# Reading a nanobody interface on a NifB/NifX family protein

The target is a NifB/NifX family molybdenum-iron cluster-binding protein from Cyanophyceae. The site of interest combines helical surface with neighbouring loops and strands, and the binder is a 118-residue nanobody (VHH). All structures here are computed, so read every effect on binding as a prediction rather than a measurement.

Target sequence: MKVAISCTGENLDAAIDPRFGRCAYFLLVDTETETSQAIANPGAKQPGGAGVQSATTVVQQGAQAVICGNLGPKAAQTLTAAGVKAYASNHATPREALEHLRQQKLSPLN

Starting nanobody: QVQLVESGGGLVQAGGSLRLSCVVSGSTFSSAVMGWYRQAPGKQRELVAAISSEGFTFYVDSVKGRFTISKDNAKKTVYLQMNSLKPEDTADYFCNLKDLSPLGFDVWGQGTQVTVSS

Backbone model:
């Protein structure tokens, strides 16, 4: 499964960015191959519509799920329209959040 | 059992139009997220457009303004109107049904080929 995680840095041990639309990076994790790739979030610099643009970015990268701290209503609607589940995490790192996702312990945001 | 049957593919010149149809059987159509994906030779399958159970739509940037997804709940059919076609749109197009409930499932059609000649 391909998962996008809002992050302040470029690896699984950086801090989760609580912002979905304006996070610094998305970590794109393939849980089947156990690989990850960071991309800088183009939505971070948008004057408006950052949530919709960030949702579009992760969907176009093939994300099937999203982990973030907070998700605005228009971003949530965009992810839902594309068939992508979003999950809340209060954990410090993407590594911890992915483990809880695998255990079905994260609350859905959409 | 859920089945998805695509139709409407074919050969068309650049700038032309095609309308794809996907008929769904064996499921509750109105509660699902329906999508169109495409796969060009040697490339991974990618989302093109999707429509939620509530009718909200999503389009990837490369097709926005040219493609329109719609559905007819009575006919259990999802459509993709493709206008201003480009050679880059050449691919197998697949219909997809997702149920986002906790027991959710993901069903694919067999695909329909679209070829856009220059």
């Amino acid at each position: 499964m391909k998962v996008a995680i809002s992050c302040t840095g470029e690896n699984l041990d950086a801090a989760i960015d609580p912002r979905f639309g304006r996070c610094a990076y998305f970590l794109l994790v393939d849980t089947e191959t156990e690989t990850s790739q960071a991309i800088a979030n183009p939505g971070a610099k948008q004057p408006g519509g950052a949530g919709v643009q960030s949702a579009t970015t992760v969907v176009q990268q093939g994300a099937q799920a999203v982990i973030c701290g907070n998700l605005g209503p228009k971003a949530a609607q965009t992810l839902t329209a594309a068939g992508v589940k979003a999950y809340a995490s209060n954990h410090a790192t993407p590594r911890e959040a992915l483990e809880h996702l695998r255990q079905q312990k994260l609350s859905p945001l959409n | 059992q859920v089945q998805l049957v695509e139709s409407g593919g074919g050969l068309v010149q650049a700038g032309g139009s095609l309308r794809l149809s996907c008929v769904v059987s064996g499921s509750t159509f109105s509660s699902a997220v329906m999508g169109w994906y495409r796969q060009a030779p040697g490339k991974q399958r990618e989302l093109v457009a999707a429509i939620s159970s509530e009718g909200f739509t999503f389009y990837v940037d490369s097709v926005k303004g040219r493609f329109t997804i719609s559905k007819d709940n009575a006919k259990k059919t999802v459509y993709l109107q493709m206008n201003s076609l480009k050679p880059e749109d050449t691919a197998d197009y697949f219909c997809n049904l997702k149920d986002l409930s906790p027991l959710g499932f993901d069903v694919w059609g067999q695909g329909t080929q679209v070829t856009v000649s220059s």

Numbering runs sequentially along each chain, without an antibody scheme. In the starting model, the binder's CDR2 sets Phe58 against target Thr56, Val59, Thr78, Ala81 and Ala82. Binder Phe56 meets target Gln77, and binder Ala50 meets target Ala82. Val33 of CDR1 joins Lys98 and Leu100 of CDR3 around target Gly83. From the framework, Val60 and Asp61 engage target Gln60, while Gln44 hydrogen-bonds to target Lys2.

Every substitution is in the binder. Each design is built on, and compared with, the best one so far, which I call the template.

## The CDR2 face and the residues around target Gly83

The first design combines F58W and L100W, and it is predicted to bind far more weakly. In the template, Phe58 covers the helical patch while Leu100 lies against target Gly83 and Lys85. The variant has no reliable docking arrangement, so its contacts cannot be read. Either indole may be too bulky.

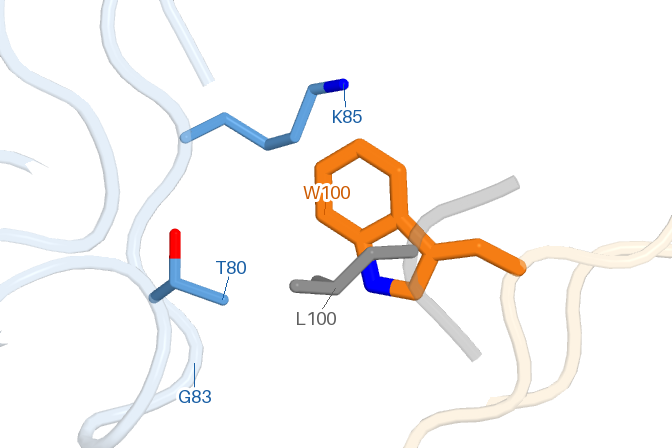
L100W overlaid on the template's pose near target Thr80, Gly83 and Lys85, with the old side chain gray, the new one orange and target residues blue. Here and below, any dashes link polar atoms that lie close in one sampled model; the discussion ignores those that don't recur across predictions.

S52N with F56Y also ranks far lower. Binder Ser52 only grazes target Thr80 and Ala81, and Phe56 leans on target Gln77. Both substitutions add size and hydrogen-bonding groups to CDR2, but without a dependable model of the new complex, this pair alone cannot show which is responsible.

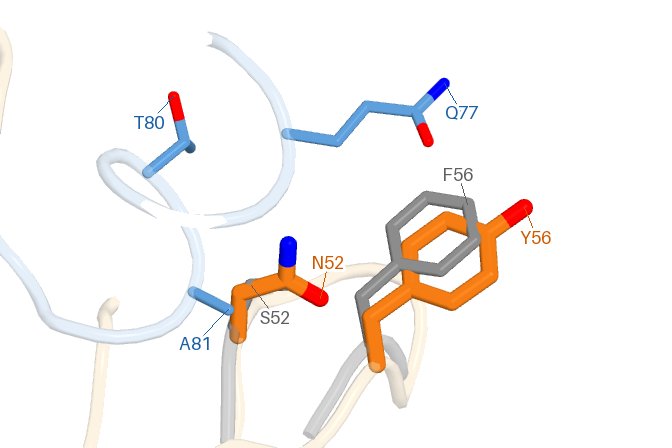
S52N and F56Y beside target Gln77, Thr80 and Ala81.

A design carrying V33Y, F56I and L100F comes out far behind in the prediction. It removes the ring facing target Gln77 and replaces two aliphatic side chains near target Gly83 with aromatics. Crowding at that loop is plausible, although the binder's placement is too uncertain to confirm it.

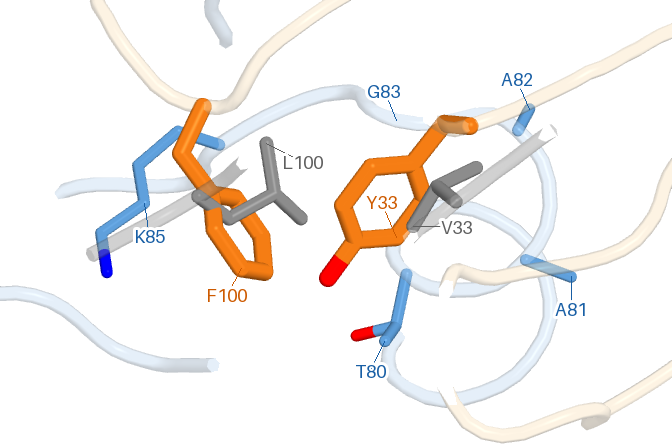
V33Y and L100F with target Thr80 through Gly83 and Lys85.

Pairing V33G with S52D is expected to reduce affinity sharply, and no convincing complex emerges. Glycine removes the side chain that touches target Gly83 and may loosen CDR1, while aspartate brings a charge near target Ala81. The two effects are confounded here.

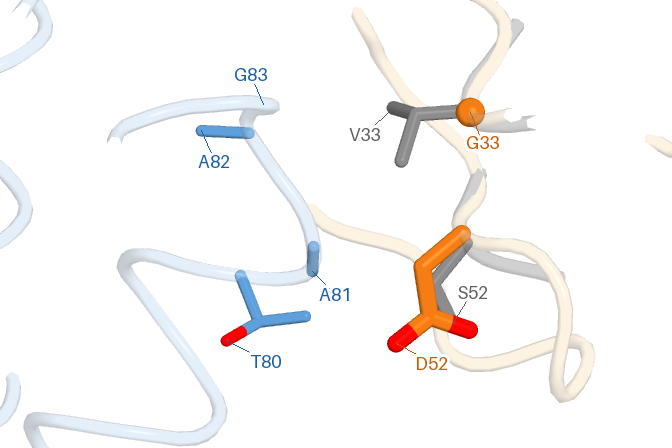
V33G and S52D superimposed on the template's pose, alongside target Thr80 through Gly83.

Together, F56Y, F58R and Y59R rank far below the template. Binder Tyr59 has no stable target contact, whereas Phe58 sits among methyl-bearing side chains that would offer little compensation for burying an arginine. That is only a chemical inference, since the variant cannot be placed reliably.

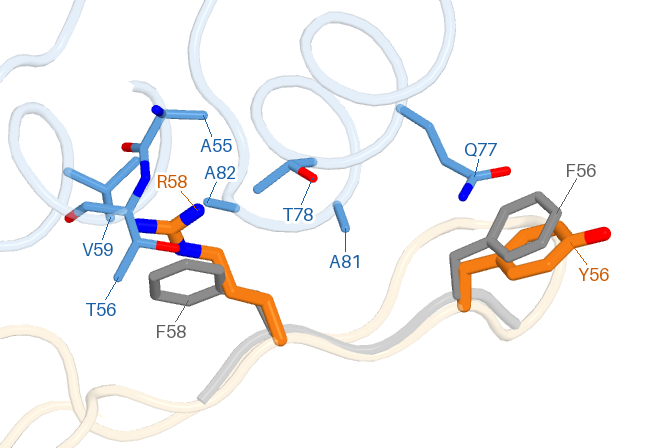
F58R and F56Y mapped onto the template's pose, with target residues including Val59, Gln77 and Thr78.

F56Y alone leaves predicted binding about the same. Tyrosine rests on target Gln77 just as phenylalanine does, and binder Asp61 gains a hydrogen bond to target Gln60. The template stays unchanged, but the hydroxyl looks tolerated, which shifts suspicion to S52N and the arginines in the earlier combinations.

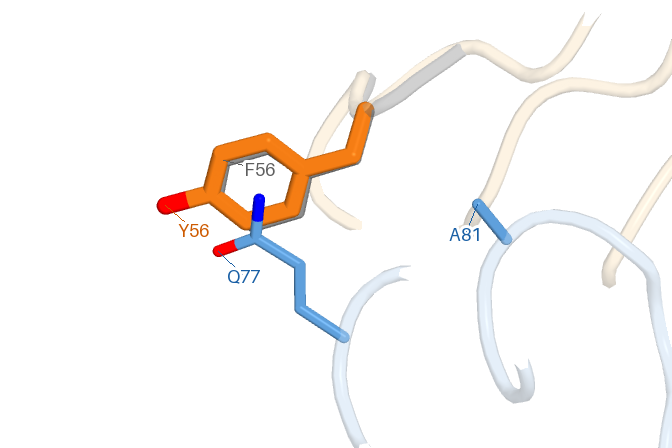
F56Y next to target Gln77 and Ala81.

With F58Y and K98S, the nanobody is predicted to bind much more weakly and has no well-defined position on the target. Tyrosine could push a hydroxyl into the largely nonpolar helical patch, while serine may be too short to replace lysine against target Gly83. Either could be costly.

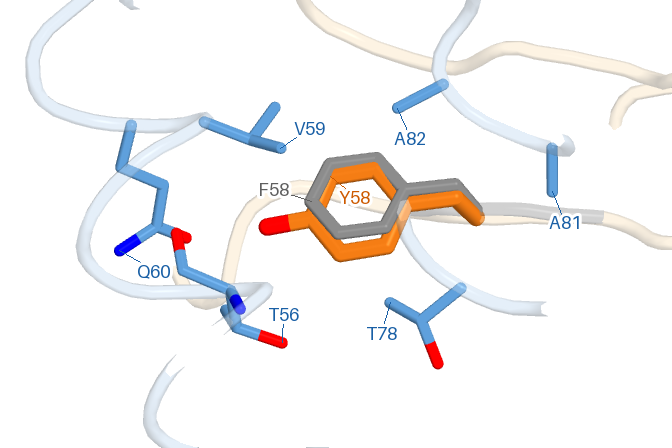
F58Y placed on the template's pose among target Thr56, Val59, Gln60, Thr78, Ala81 and Ala82.

The combination of V33W, F58W and Y59N falls far behind in the prediction. It puts the largest side chain at both the Gly83 loop and the helical patch of the target. No trustworthy contacts are available, but a steric explanation would fit the earlier F58W design too.

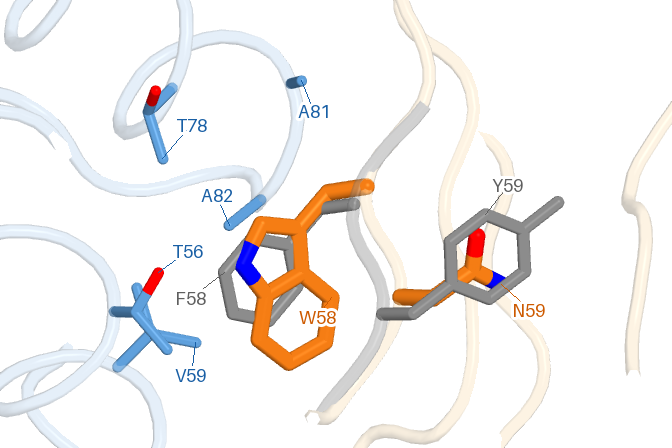
F58W and Y59N, shown with target Thr56, Val59, Thr78, Ala81 and Ala82.

On its own, F58S is expected to reduce affinity greatly, and the modelled docking becomes unreliable. Here the cause is isolated. A small, polar serine presumably cannot cover the surface that the phenyl ring spans, from target Thr56 and Val59 across to Ala82.

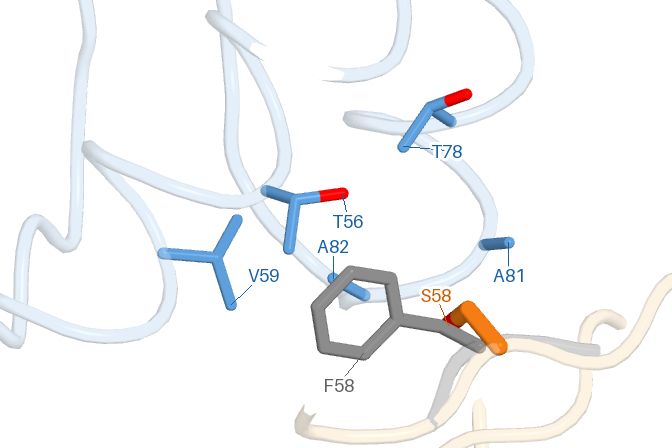
F58S overlaid on the template's pose, facing target Thr56, Val59, Thr78, Ala81 and Ala82.

Another single substitution, L100N, ranks far lower and likewise leaves the complex unresolved. Asparagine is roughly leucine's size but ends in a polar amide. This suggests that the contact with target Gly83 and Lys85 depends on a hydrophobic side chain. Lysine can be a partner for one, since a long hydrocarbon stem carries its charge.

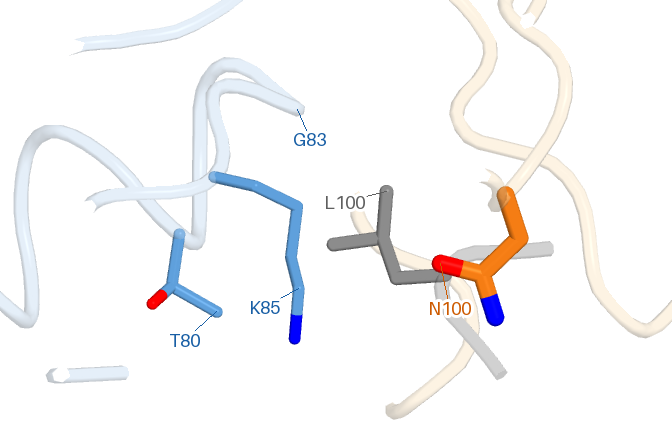
L100N near target Thr80, Gly83 and Lys85.

## The rim at target Ala81 and its neighbours

S52D by itself is predicted to bind more tightly and becomes the template. Where serine only brushes target Thr80 and Ala81, aspartate settles against Ala81. Binder Leu47 also picks up target Ala82, and binder Asp61 adds a hydrogen bond to target Gln60. No salt bridge appears, so closer seating is the likelier explanation. In hindsight, V33G is the probable liability in the earlier pairing.

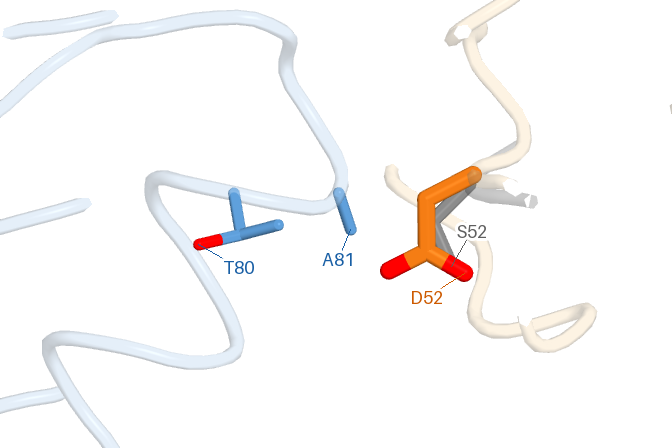
S52D beside target Thr80 and Ala81.

Adding I51M and L100T to this template puts the design far behind in the prediction, with no credible bound arrangement. Binder Ile51 hardly reaches target Ala81, but Leu100 both covers the target's Gly83 and Lys85 and makes a backbone hydrogen bond to the latter. Given L100N, the shorter, more polar threonine is the natural suspect, though I51M may contribute.

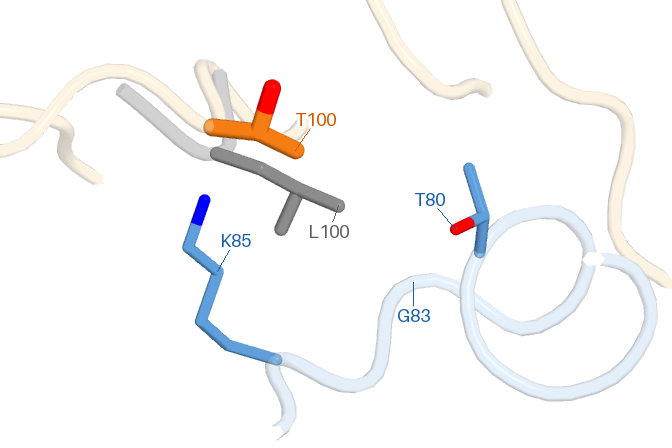
L100T superimposed on the template's pose by target Thr80, Gly83 and Lys85.

The design with V33I, D52E and L100F ranks much lower. Its interface is still readable: Ile33 adds target Thr80, Glu52 keeps target Ala81, and Phe100 retains leucine's contacts while reaching target Thr80, Val84 and Asn110. Binder Phe56 gains target Ala81, but binder Ala50 loses target Ala82. These contacts do not explain so large a drop, and touching more residues evidently need not mean fitting better.

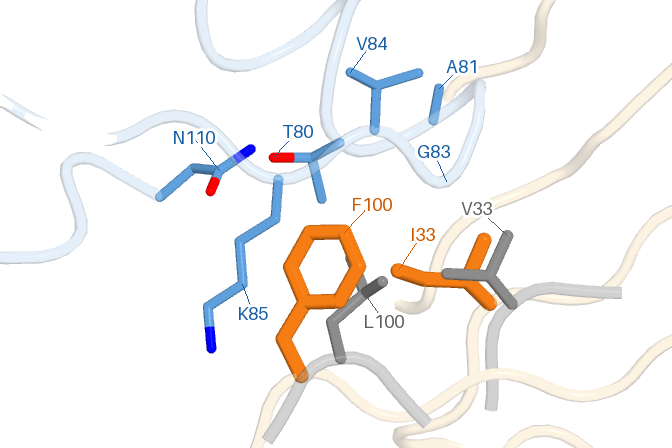
L100F and V33I with target Thr80, Ala81, Gly83, Val84, Lys85 and Asn110.

F56Y together with D106E is expected to enhance affinity, and both are carried forward. Tyr56 keeps the contact with target Gln77, CDR3 position 106 has no lasting target contact with either acid, and binder Leu47 lets go of target Ala82. Nothing there accounts for the gain. F56Y is neutral on the starting sequence, so the benefit could come from Glu106 or from tyrosine in its new Asp52 context.

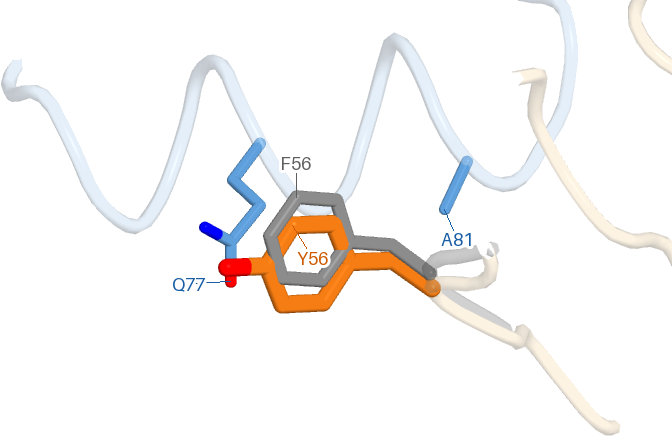
F56Y shown against target Gln77 and Ala81.

Introducing F58Y, Y59N and L100F gives a design predicted to bind far more weakly. It alters the binder's contacts with both the helical patch and the Gly83 loop, and its docking is uncertain. Each substitution has already appeared in another poorly ranked combination, but none is tested alone.

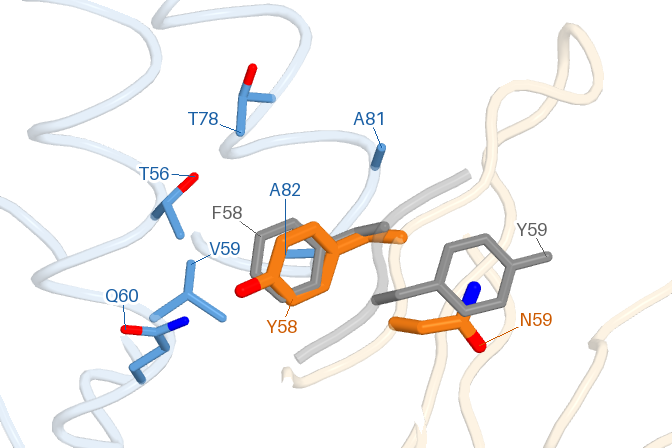
F58Y and Y59N with target Thr56, Val59, Gln60, Thr78, Ala81 and Ala82.

The reversions D52S and Y56F come out behind in the prediction. Phe56 still meets target Gln77, but Ser52 returns to skimming target Thr80 and Ala81. This agrees with the isolated benefit of S52D, without excluding a role for the tyrosine. The template keeps Asp52 and Tyr56.

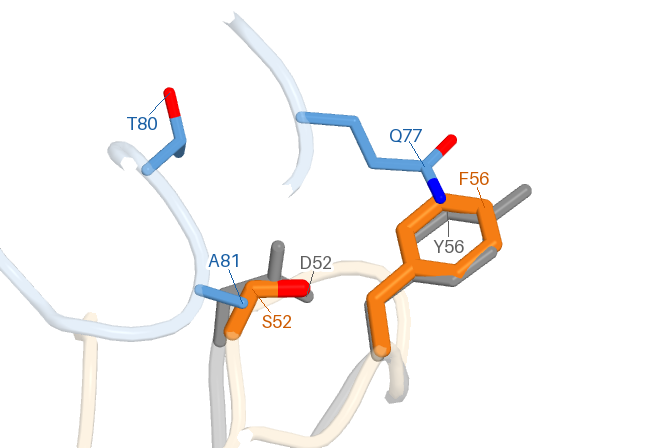
D52S and Y56F near target Gln77, Thr80 and Ala81.

## The flanks of CDR1 and CDR3

A design with S31T, M34L and P102R ranks higher and becomes the template. Neither CDR1 position holds a target contact before or after, and Arg102 gives up proline's faint touch on target Lys85. The new contacts come from its unchanged neighbour, Leu103, which now lies against target Met1, Tyr87 and Leu101. Removing proline's backbone constraint may let CDR3 reach this hydrophobic patch, but the CDR1 substitutions could also contribute.

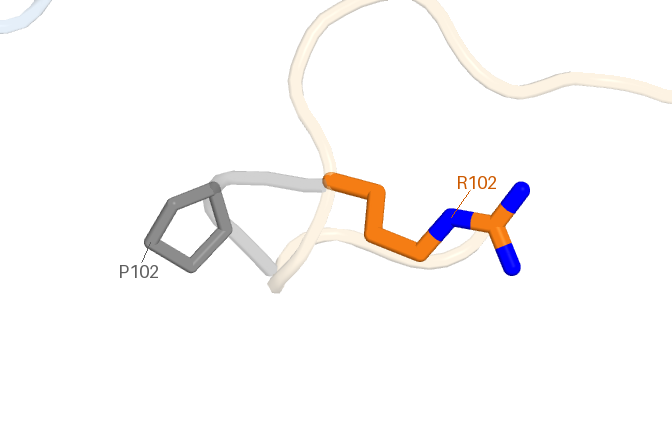
P102R with the previous binder overlaid on the new pose, and no target residue close enough to draw.

## What this target wants from a binder

The best design overall carries S31T, M34L, S52D, F56Y, P102R and D106E. It ranks far above the starting nanobody, and its interface is modelled with confidence.

Final sequence: QVQLVESGGGLVQAGGSLRLSCVVSGSTFSTAVLGWYRQAPGKQRELVAAIDSEGYTFYVDSVKGRFTISKDNAKKTVYLQMNSLKPEDTADYFCNLKDLSRLGFEVWGQGTQVTVSS

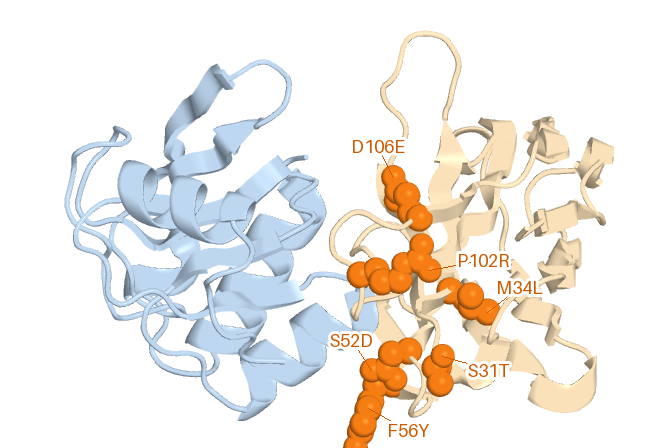
The final complex, with the target pale blue, the binder pale orange and side chains that differ from the start as orange spheres.

The predictions favor two hydrophobic anchors: Phe58 on the target's helical patch of Thr56, Val59, Thr78, Ala81 and Ala82, and Leu100 on target Thr80, Gly83 and Lys85. In the best model, Leu103 extends that nonpolar footprint to target Met1, Tyr87 and Leu101.

Around the anchors, they favor aspartate at binder position 52, against target Thr80 and Ala81, and accept either tyrosine or phenylalanine at position 56, against target Gln77. The best design also keeps Val33 and Lys98 at target Gly83, Ala50 at target Ala82, and Val60 and Asp61 at target Gln60.

The clearest things to avoid are small or polar replacements for the anchors, since F58S and L100N each sharply reduce predicted affinity. Extra bulk also looks risky: every design that enlarges binder position 33, 58 or 100 ranks far lower, as does the one with glycine at 33, although that evidence comes entirely from combined substitutions. Overall, the predictions favor leaving those three residues in place and adjusting the rim and loops around them.